# A minibinder on the strands and loops of glycine cleavage system H protein

The binder covers a patch of short strands and connecting loops on the glycine cleavage system H protein from Autobranchia. Acidic side chains are scattered across this surface, among valines, a methionine, a glutamine and a tyrosine.

Target sequence: MKGEALFVPSFMVIGRIEAELLTKNGKNRSELSARPVLSLTMDNSTGGGPVAAYFYKISKYFTEKHEYVDVDGDIGTIGITDYAQDKLGEVVYVQLPDVGMEVEQDGEAGVLESVKAASEVYSPVSGTVTEANDKLADSPKLVNESCYQDGWLYKMTISKPDELEHLMKEADYEKYIETI

Starting binder, 64 residues: DEGKYTLRVMKVMRKAIEAGEKATADELIAAFEKKNGITFSEKSKAKIRKDFEKLKEIHRRYRQ

Predicted starting complex, target first:
Amino acid sequence: MKGEALFVPSFMVIGRIEAELLTKNGKNRSELSARPVLSLTMDNSTGGGPVAAYFYKISKYFTEKHEYVDVDGDIGTIGITDYAQDKLGEVVYVQLPDVGMEVEQDGEAGVLESVKAASEVYSPVSGTVTEANDKLADSPKLVNESCYQDGWLYKMTISKPDELEHLMKEADYEKYIETI
Amino acid sequence: DEGKYTLRVMKVMRKAIEAGEKATADELIAAFEKKNGITFSEKSKAKIRKDFEKLKEIHRRYRQ
């Protein structure tokens, strides 16, 4: 709280820009495939404390099966893409992995049931499940309405970060879905 | 790892529903436990039973 008050003007501006980016293109935007990384630098011209700044680091990676992993440090957040939720139709039930479950890259981690079909979810990377999105039990349509924000499926540790090198970044994924 | 078995038993249950089988959740769980040499916790079985009823309702409502 005290540290936030010290940097409030900088964080407020950066946070407002992030919020505006999330809302400008409508719902399920994947263009925020980069995560702000806080950097504190000294500014001796004011004789004073650190100056907060953000820069962006690529954080989202995509599979050919339309899963994404949003990487933040050692933790990945897993979901399905906007393309996938649109093709799948209204999600009415989700089966999520248990916390502590170990998953392998391309291993089955869950199932989505829509009004049209069941669709398996395959983990984009290997690791251990740390959290399942408990809101989806009562609100499975979050997968459709907010697939990149509130409609995530599970979080996991990333035990093999080199596996990310073989996944598509956003531009590659956007090109990929145009060809299929 | 009990989580992987939970995913697998729910796949068996989906196939049973699609095939029109009339087995109960407990019958399917017991058969699965025997075949795979495992025992689900009672907490997991309660969740599996609940999810089986949900899958039956989804199939009845949307997937006939």

All structures and outcomes here are computed, and no experiment confirms them.

The binder meets the target mainly through helices 1 and 3 and its two ends. Each mutant is built on and compared with the current lead, the best design up to that point. Swaps always refer to binder residues.

## Helix 1 and the helices beside it

What does L7H+K45L+D51E do? Binder L7 packs against target Q95, M101 and A109, D51 hydrogen-bonds to and rests on target Y93, and K45 has no steady partner.

Result: The mutant is predicted to bind more weakly. H7 hydrogen-bonds to target Q95, E108 and E120, while E51 keeps the Y93 contacts. Binder K47 gains a salt bridge to target D98, and K11 stops packing on target E108. These changes do not clearly explain the loss, and no one swap can be blamed.

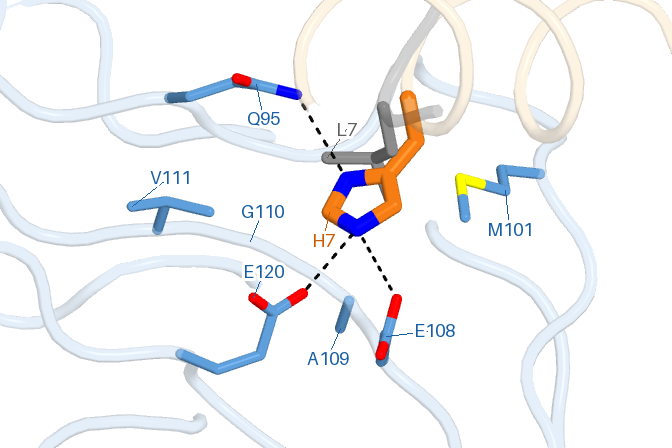
L7H near target Q95, E108 and E120, with the old side chain gray, the new one orange and target residues blue. Dashes in these pictures mark polar contacts in a single prediction; the discussion ignores those that don't recur across predictions.

What about L7H+D51E+R61K? The same two interface positions change, now with binder R61, which makes no lasting target contact.

Result: This one is far inferior by the score. H7 packs on target E108 and G110 but hydrogen-bonds only to Q95. E51 holds Y93, and the bridge from binder K47 to target D98 appears again. The sparser bonding of H7 may contribute, though it hardly accounts for so large a drop.

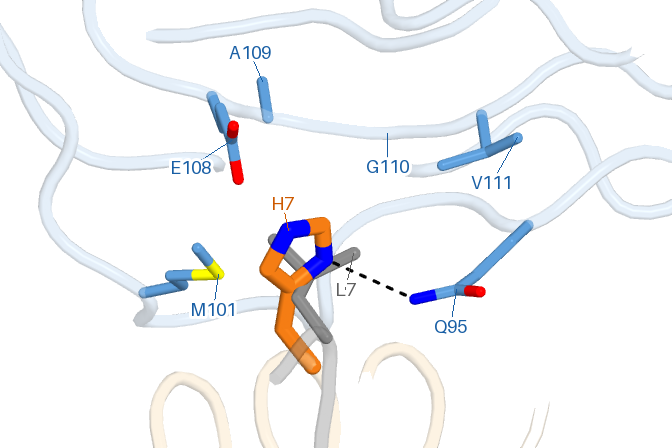
L7H beside target Q95, E108 and G110.

Does K35E matter? It reverses a charge on helix 2, at a position with no steady hold on the target.

Result: The score is essentially unchanged. E35 also stays clear of the target. Binder K4 and K11 stop packing on target M101 and E108, respectively, at no apparent cost.

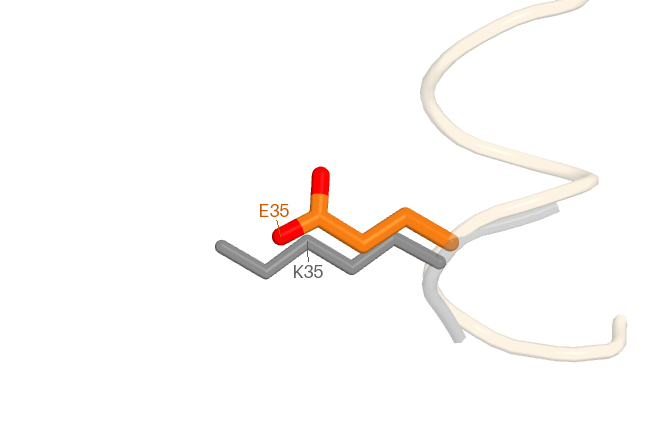
K35E, with no target residue close enough to draw.

## The two ends of the binder

How does G3I+L7Y+R63N fare? Binder G3 grazes target D98 and M101, and L7 lies against Q95, M101 and A109. R63 forms a salt bridge with target E113, hydrogen-bonds to the backbone of S114 and A117, and packs on K116 and A117.

Result: The swaps are expected to hurt badly, and the binder can no longer be placed with confidence. Asparagine lacks the charge and reach of arginine, and the larger side chains may crowd helix 1, but these effects cannot be separated.

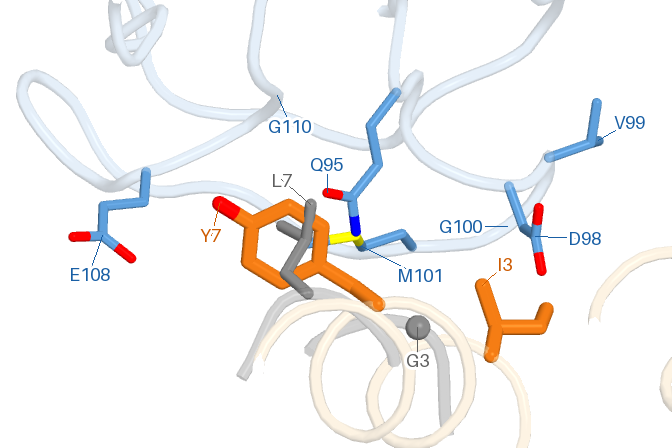
L7Y and G3I near target Q95, D98, M101 and E108.

What happens with D1N? Binder D1 leans on target M101 and hydrogen-bonds to the backbone of E102.

Result: Predicted binding stays about level. N1 loses the hydrogen bond and only brushes M101, which suggests that these terminal contacts add little.

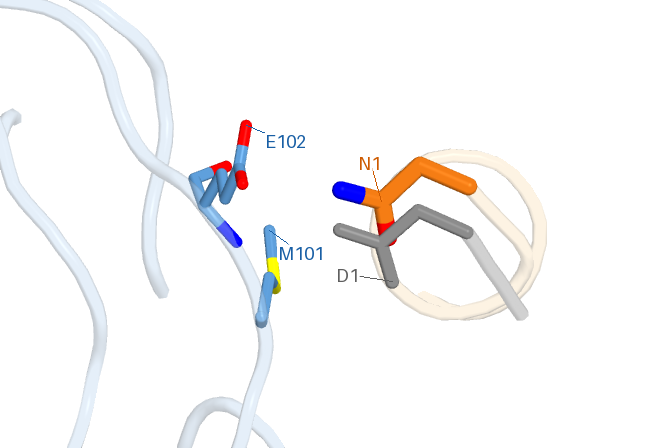
D1N beside target M101 and E102.

And K54E+L55M+R63Q? Binder K54 and L55 both rest on target Y93, L55 also meets E113, and R63 grips the stretch from E113 to A117.

Result: The combination is computed to be strongly unfavorable, with no reliable bound pose. It removes two positive charges and adds a negative one facing an acidic surface, a plausible cause, although the swap at 55 may also contribute.

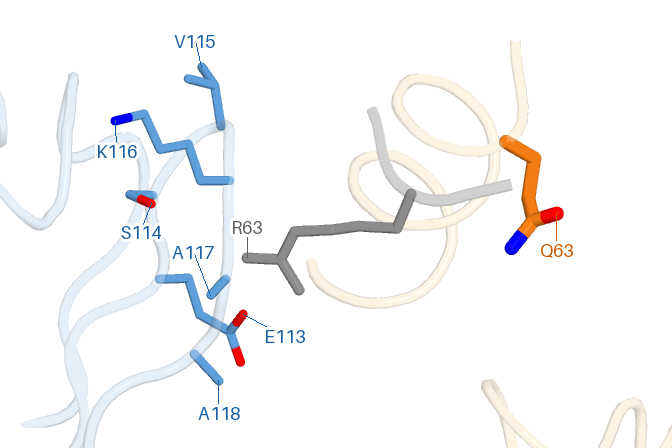
R63Q near target E113 to A118, with the mutant laid onto the earlier design's pose.

## Helices 3 and 1 along the target's strands

What does E53P do? Binder E53 sits in helix 3 without a steady target partner.

Result: The mutant is predicted to bind more tightly and becomes the current lead. P53 has no steady partner either. Binder K47 gains the salt bridge to target D98, while K4, K11 and R63 lose their packing on target M101, E108 and K116, respectively. Proline may adjust the helix, or shedding a negative charge may help. The bridge is unlikely to be the whole reason, since it also appears in two losing mutants.

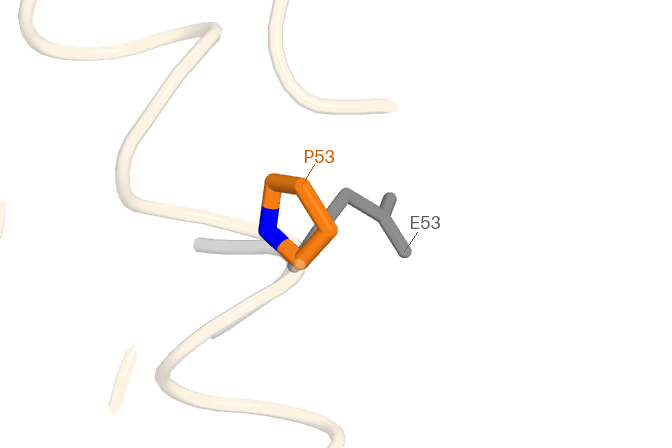
E53P, with no target residue near enough to show.

How does L7P+R14L+L55M compare? Binder L7 now packs on target Q95, M101 and E108 to G110, and L55 on Y93. R14 hydrogen-bonds to target Q95, lies against V111 and pairs with E113.

Result: Much weaker binding is predicted, and the pose becomes uncertain. Leucine cannot supply the polar bonds of R14, and proline may distort helix 1 where it meets the target. Neither explanation is tested alone.

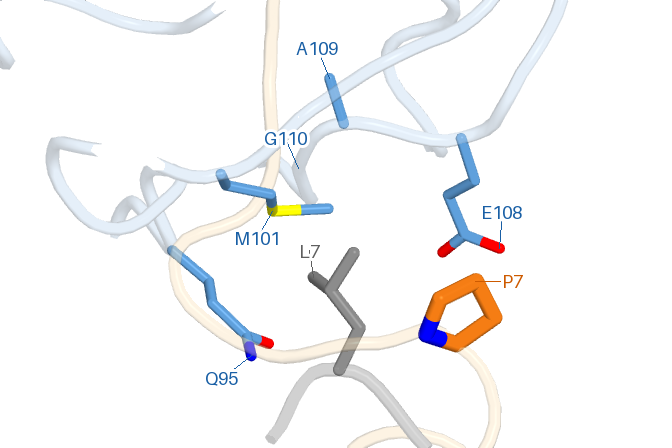
L7P near target Q95, M101 and A109, with the mutant laid onto the earlier design's pose.

What of D1H+T6N+R14L? Binder D1 touches target M101 and E102, T6 skims Q95 and D98, and R14 links Q95, V111 and E113.

Result: By the score it is far inferior, and no trustworthy pose emerges. Both mutants containing R14L fare this way, which points to the arginine without isolating it.

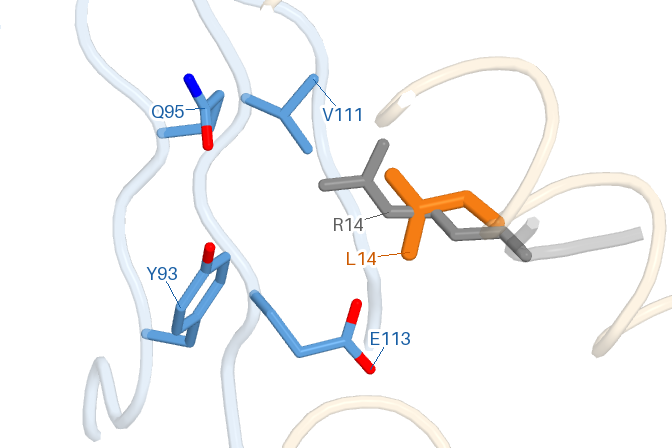
R14L among target Y93, Q95, V111 and E113.

Does T6V alone make a difference? Binder T6 has only glancing contact with target Q95 and D98.

Result: The computed effect is neutral, and the swap is not kept. V6, similar in shape but without the hydroxyl, just grazes Q95. Binder R14 and R63 add packing on target E113 and K116, and K47 bonds to the backbone of L96, with no clear benefit.

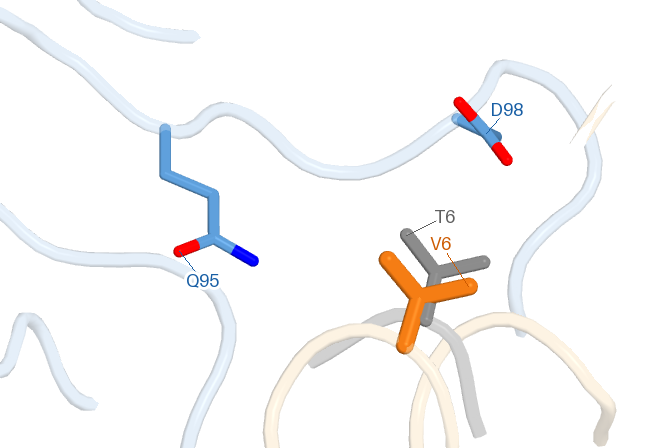
T6V near target Q95 and D98.

What if the swaps are T6V+D51E+I58V? Besides the light contacts of T6, binder D51 bonds to and packs on target Y93, and I58 sits against V92, Y93 and E113.

Result: Together they are expected to help, and all three pass into the current lead. Each position keeps its partners, and binder R63 adds a hydrogen bond to the backbone of target V115. A longer acid at 51 and a smaller branch at 58 may let helix 3 settle more closely. T6V is neutral alone, but the credit cannot be divided further.

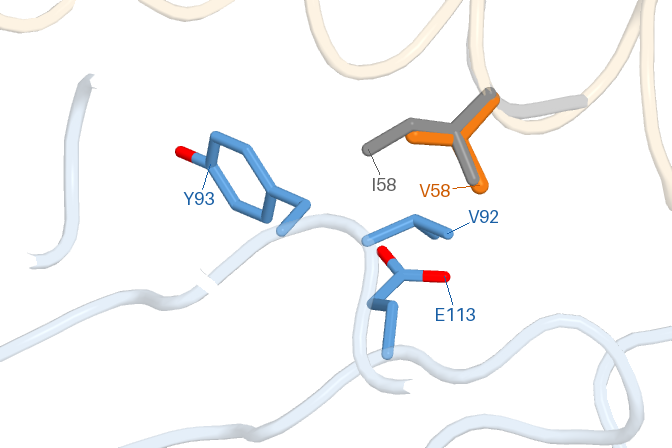
I58V against target V92, Y93 and E113, with the old binder laid onto the new pose.

How does E18D+E51D+Y62N turn out? Binder E18 has no regular partner, E51 holds target Y93, and Y62 covers V92 and V115.

Result: The set is computed to be very unfavorable, leaving the binder's placement in doubt. Earlier leads tolerate aspartate at 51, so suspicion falls on Y62N: a small polar amide is a poor substitute for an aromatic ring over two valines.

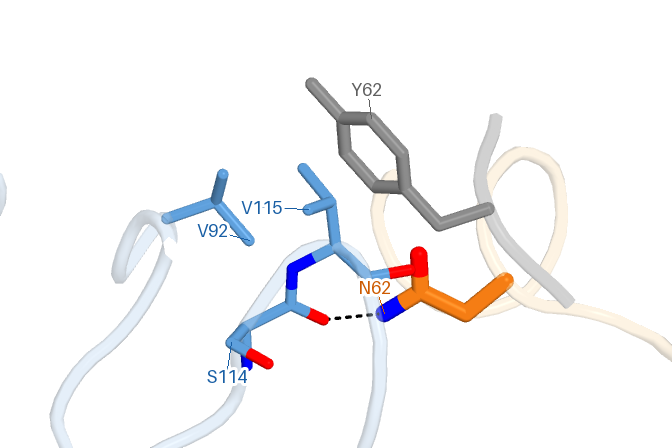
Y62N near target V92, S114 and V115.

## The loop around target D98

What does K47Q do? In the current lead, binder K47 forms a salt bridge with target D98.

Result: This single swap is expected to hurt greatly. Q47 makes only faint contact with D98. A neutral amide cannot replace the ion pair, so the charge appears important.

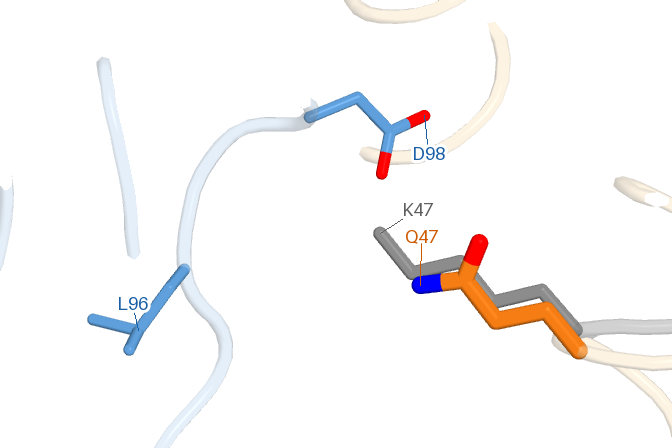
K47Q beside target L96 and D98.

And K47R, at the same lysine paired with target D98?

Result: It is about equal by the score, so lysine stays. R47 keeps the salt bridge and hydrogen-bonds to the backbone of target L96. Taken with K47Q, this suggests that the position needs a positive charge and that either side chain can supply it.

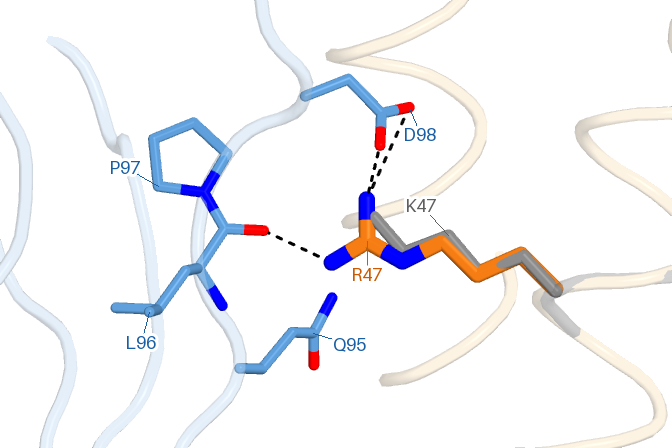
K47R beside target L96 and D98.

## Helix 1, its surroundings and the termini

What does L7H do by itself? Binder L7 packs on target Q95, M101, E108 and A109.

Result: Tighter binding is predicted, and the swap joins the current lead. H7 hydrogen-bonds to target Q95 and E120 and packs on E108 and G110. Histidine can offer both a packing surface and polar bonds, which seems to suit these neighbors. The earlier mutants with L7H lose, so their companion swaps may mask the benefit, or it may depend on the swaps adopted since.

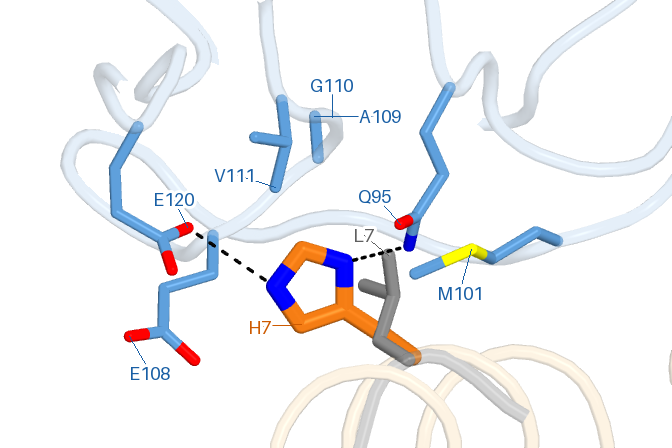
L7H among target Q95, E108, G110 and E120.

Does V9T+K15N+K34A have an effect? None of these binder residues, in helices 1 and 2, consistently touches the target.

Result: The mutant is inferior by the score. The new residues also stay off the target, but binder K11 loses a salt bridge to target E120 and V58 loses its packing on E113, which L55 and H59 now contact. Lower positive charge or less stable helices could be responsible.

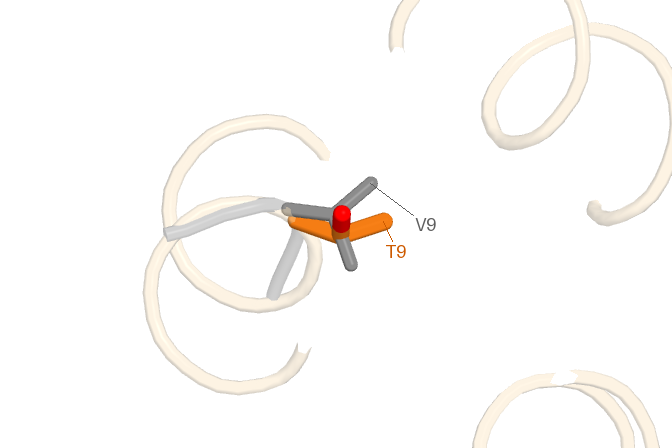
V9T, with no target residue within drawing distance.

What follows from D1A+G3A+K4F? Binder D1 contacts target M101 and E102, G3 brushes D98 and M101, and K4 now pairs with E104.

Result: Predicted binding weakens. A1 has no steady partner, A3 packs on target M101, F4 only skims it, and H7 adds a hydrogen bond to E108. Since D1N gives up the E102 bond harmlessly, the lost salt bridge from K4 is a likelier cause, though it is not isolated.

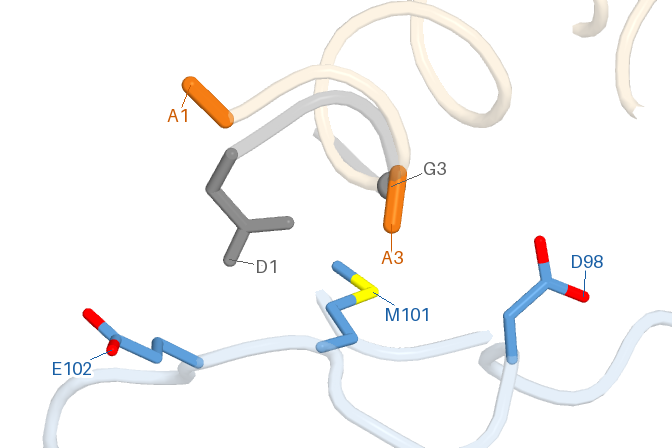
G3A and D1A near target D98, M101 and E102.

What does R63E do? Binder R63 pairs with target E113, hydrogen-bonds to the backbone of S114, V115 and A117, and packs on A117.

Result: The swap is computed to be severely unfavorable, and no dependable pose remains. Glutamate would repel E113 and cannot donate hydrogen bonds to backbone carbonyls. Mutants with asparagine or glutamine here also lose heavily, consistent with arginine acting as an anchor.

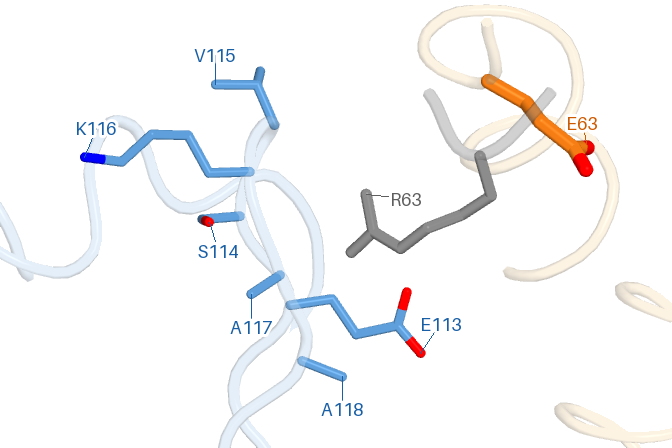
R63E beside target E113 to A118.

## The whole interface

The best design carries T6V+L7H+D51E+E53P+I58V. It is far superior to the start by the score, and its modelled interface is confident.

Final sequence: DEGKYVHRVMKVMRKAIEAGEKATADELIAAFEKKNGITFSEKSKAKIRKEFPKLKEVHRRYRQ

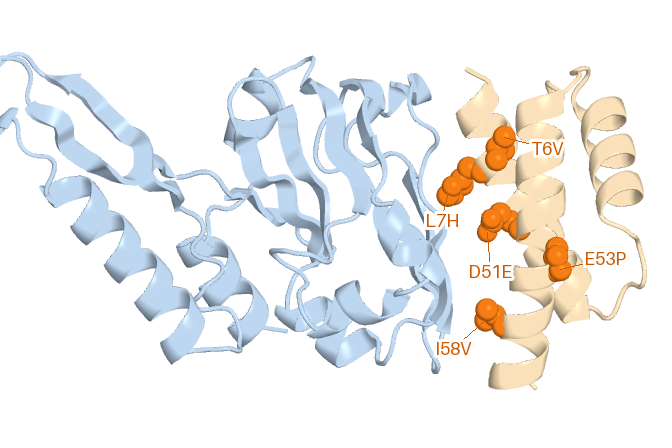
The final complex, with the target pale blue, the binder pale orange and the side chains that differ from the start as orange spheres.

The predictions favor positive side chains placed against this target's acids. The clearest cases are arginine at binder position 63, for target E113 and the adjoining backbone, and lysine or arginine at 47, for target D98. With less direct evidence, they favor keeping binder R14 by target Q95 and E113, K11 by E108 and E120, and K4 by E104. In the final setting, position 7 does better with histidine, bonding to target Q95 and E120, than with leucine.

Along helix 3, the favored arrangement surrounds target Y93 with binder E51, K54, L55 and V58, and lays the Y62 ring over target V92 and V115. Proline at 53 is predicted to help indirectly.

The predictions disfavor neutralizing position 47 or reversing the charge at 63. They also caution, from combined swaps only, against leucine at 14, asparagine at 62, and proline or tyrosine at 7. Positions 1, 6 and 35 tolerate the single swaps tried, but even changes away from the interface can weaken predicted binding.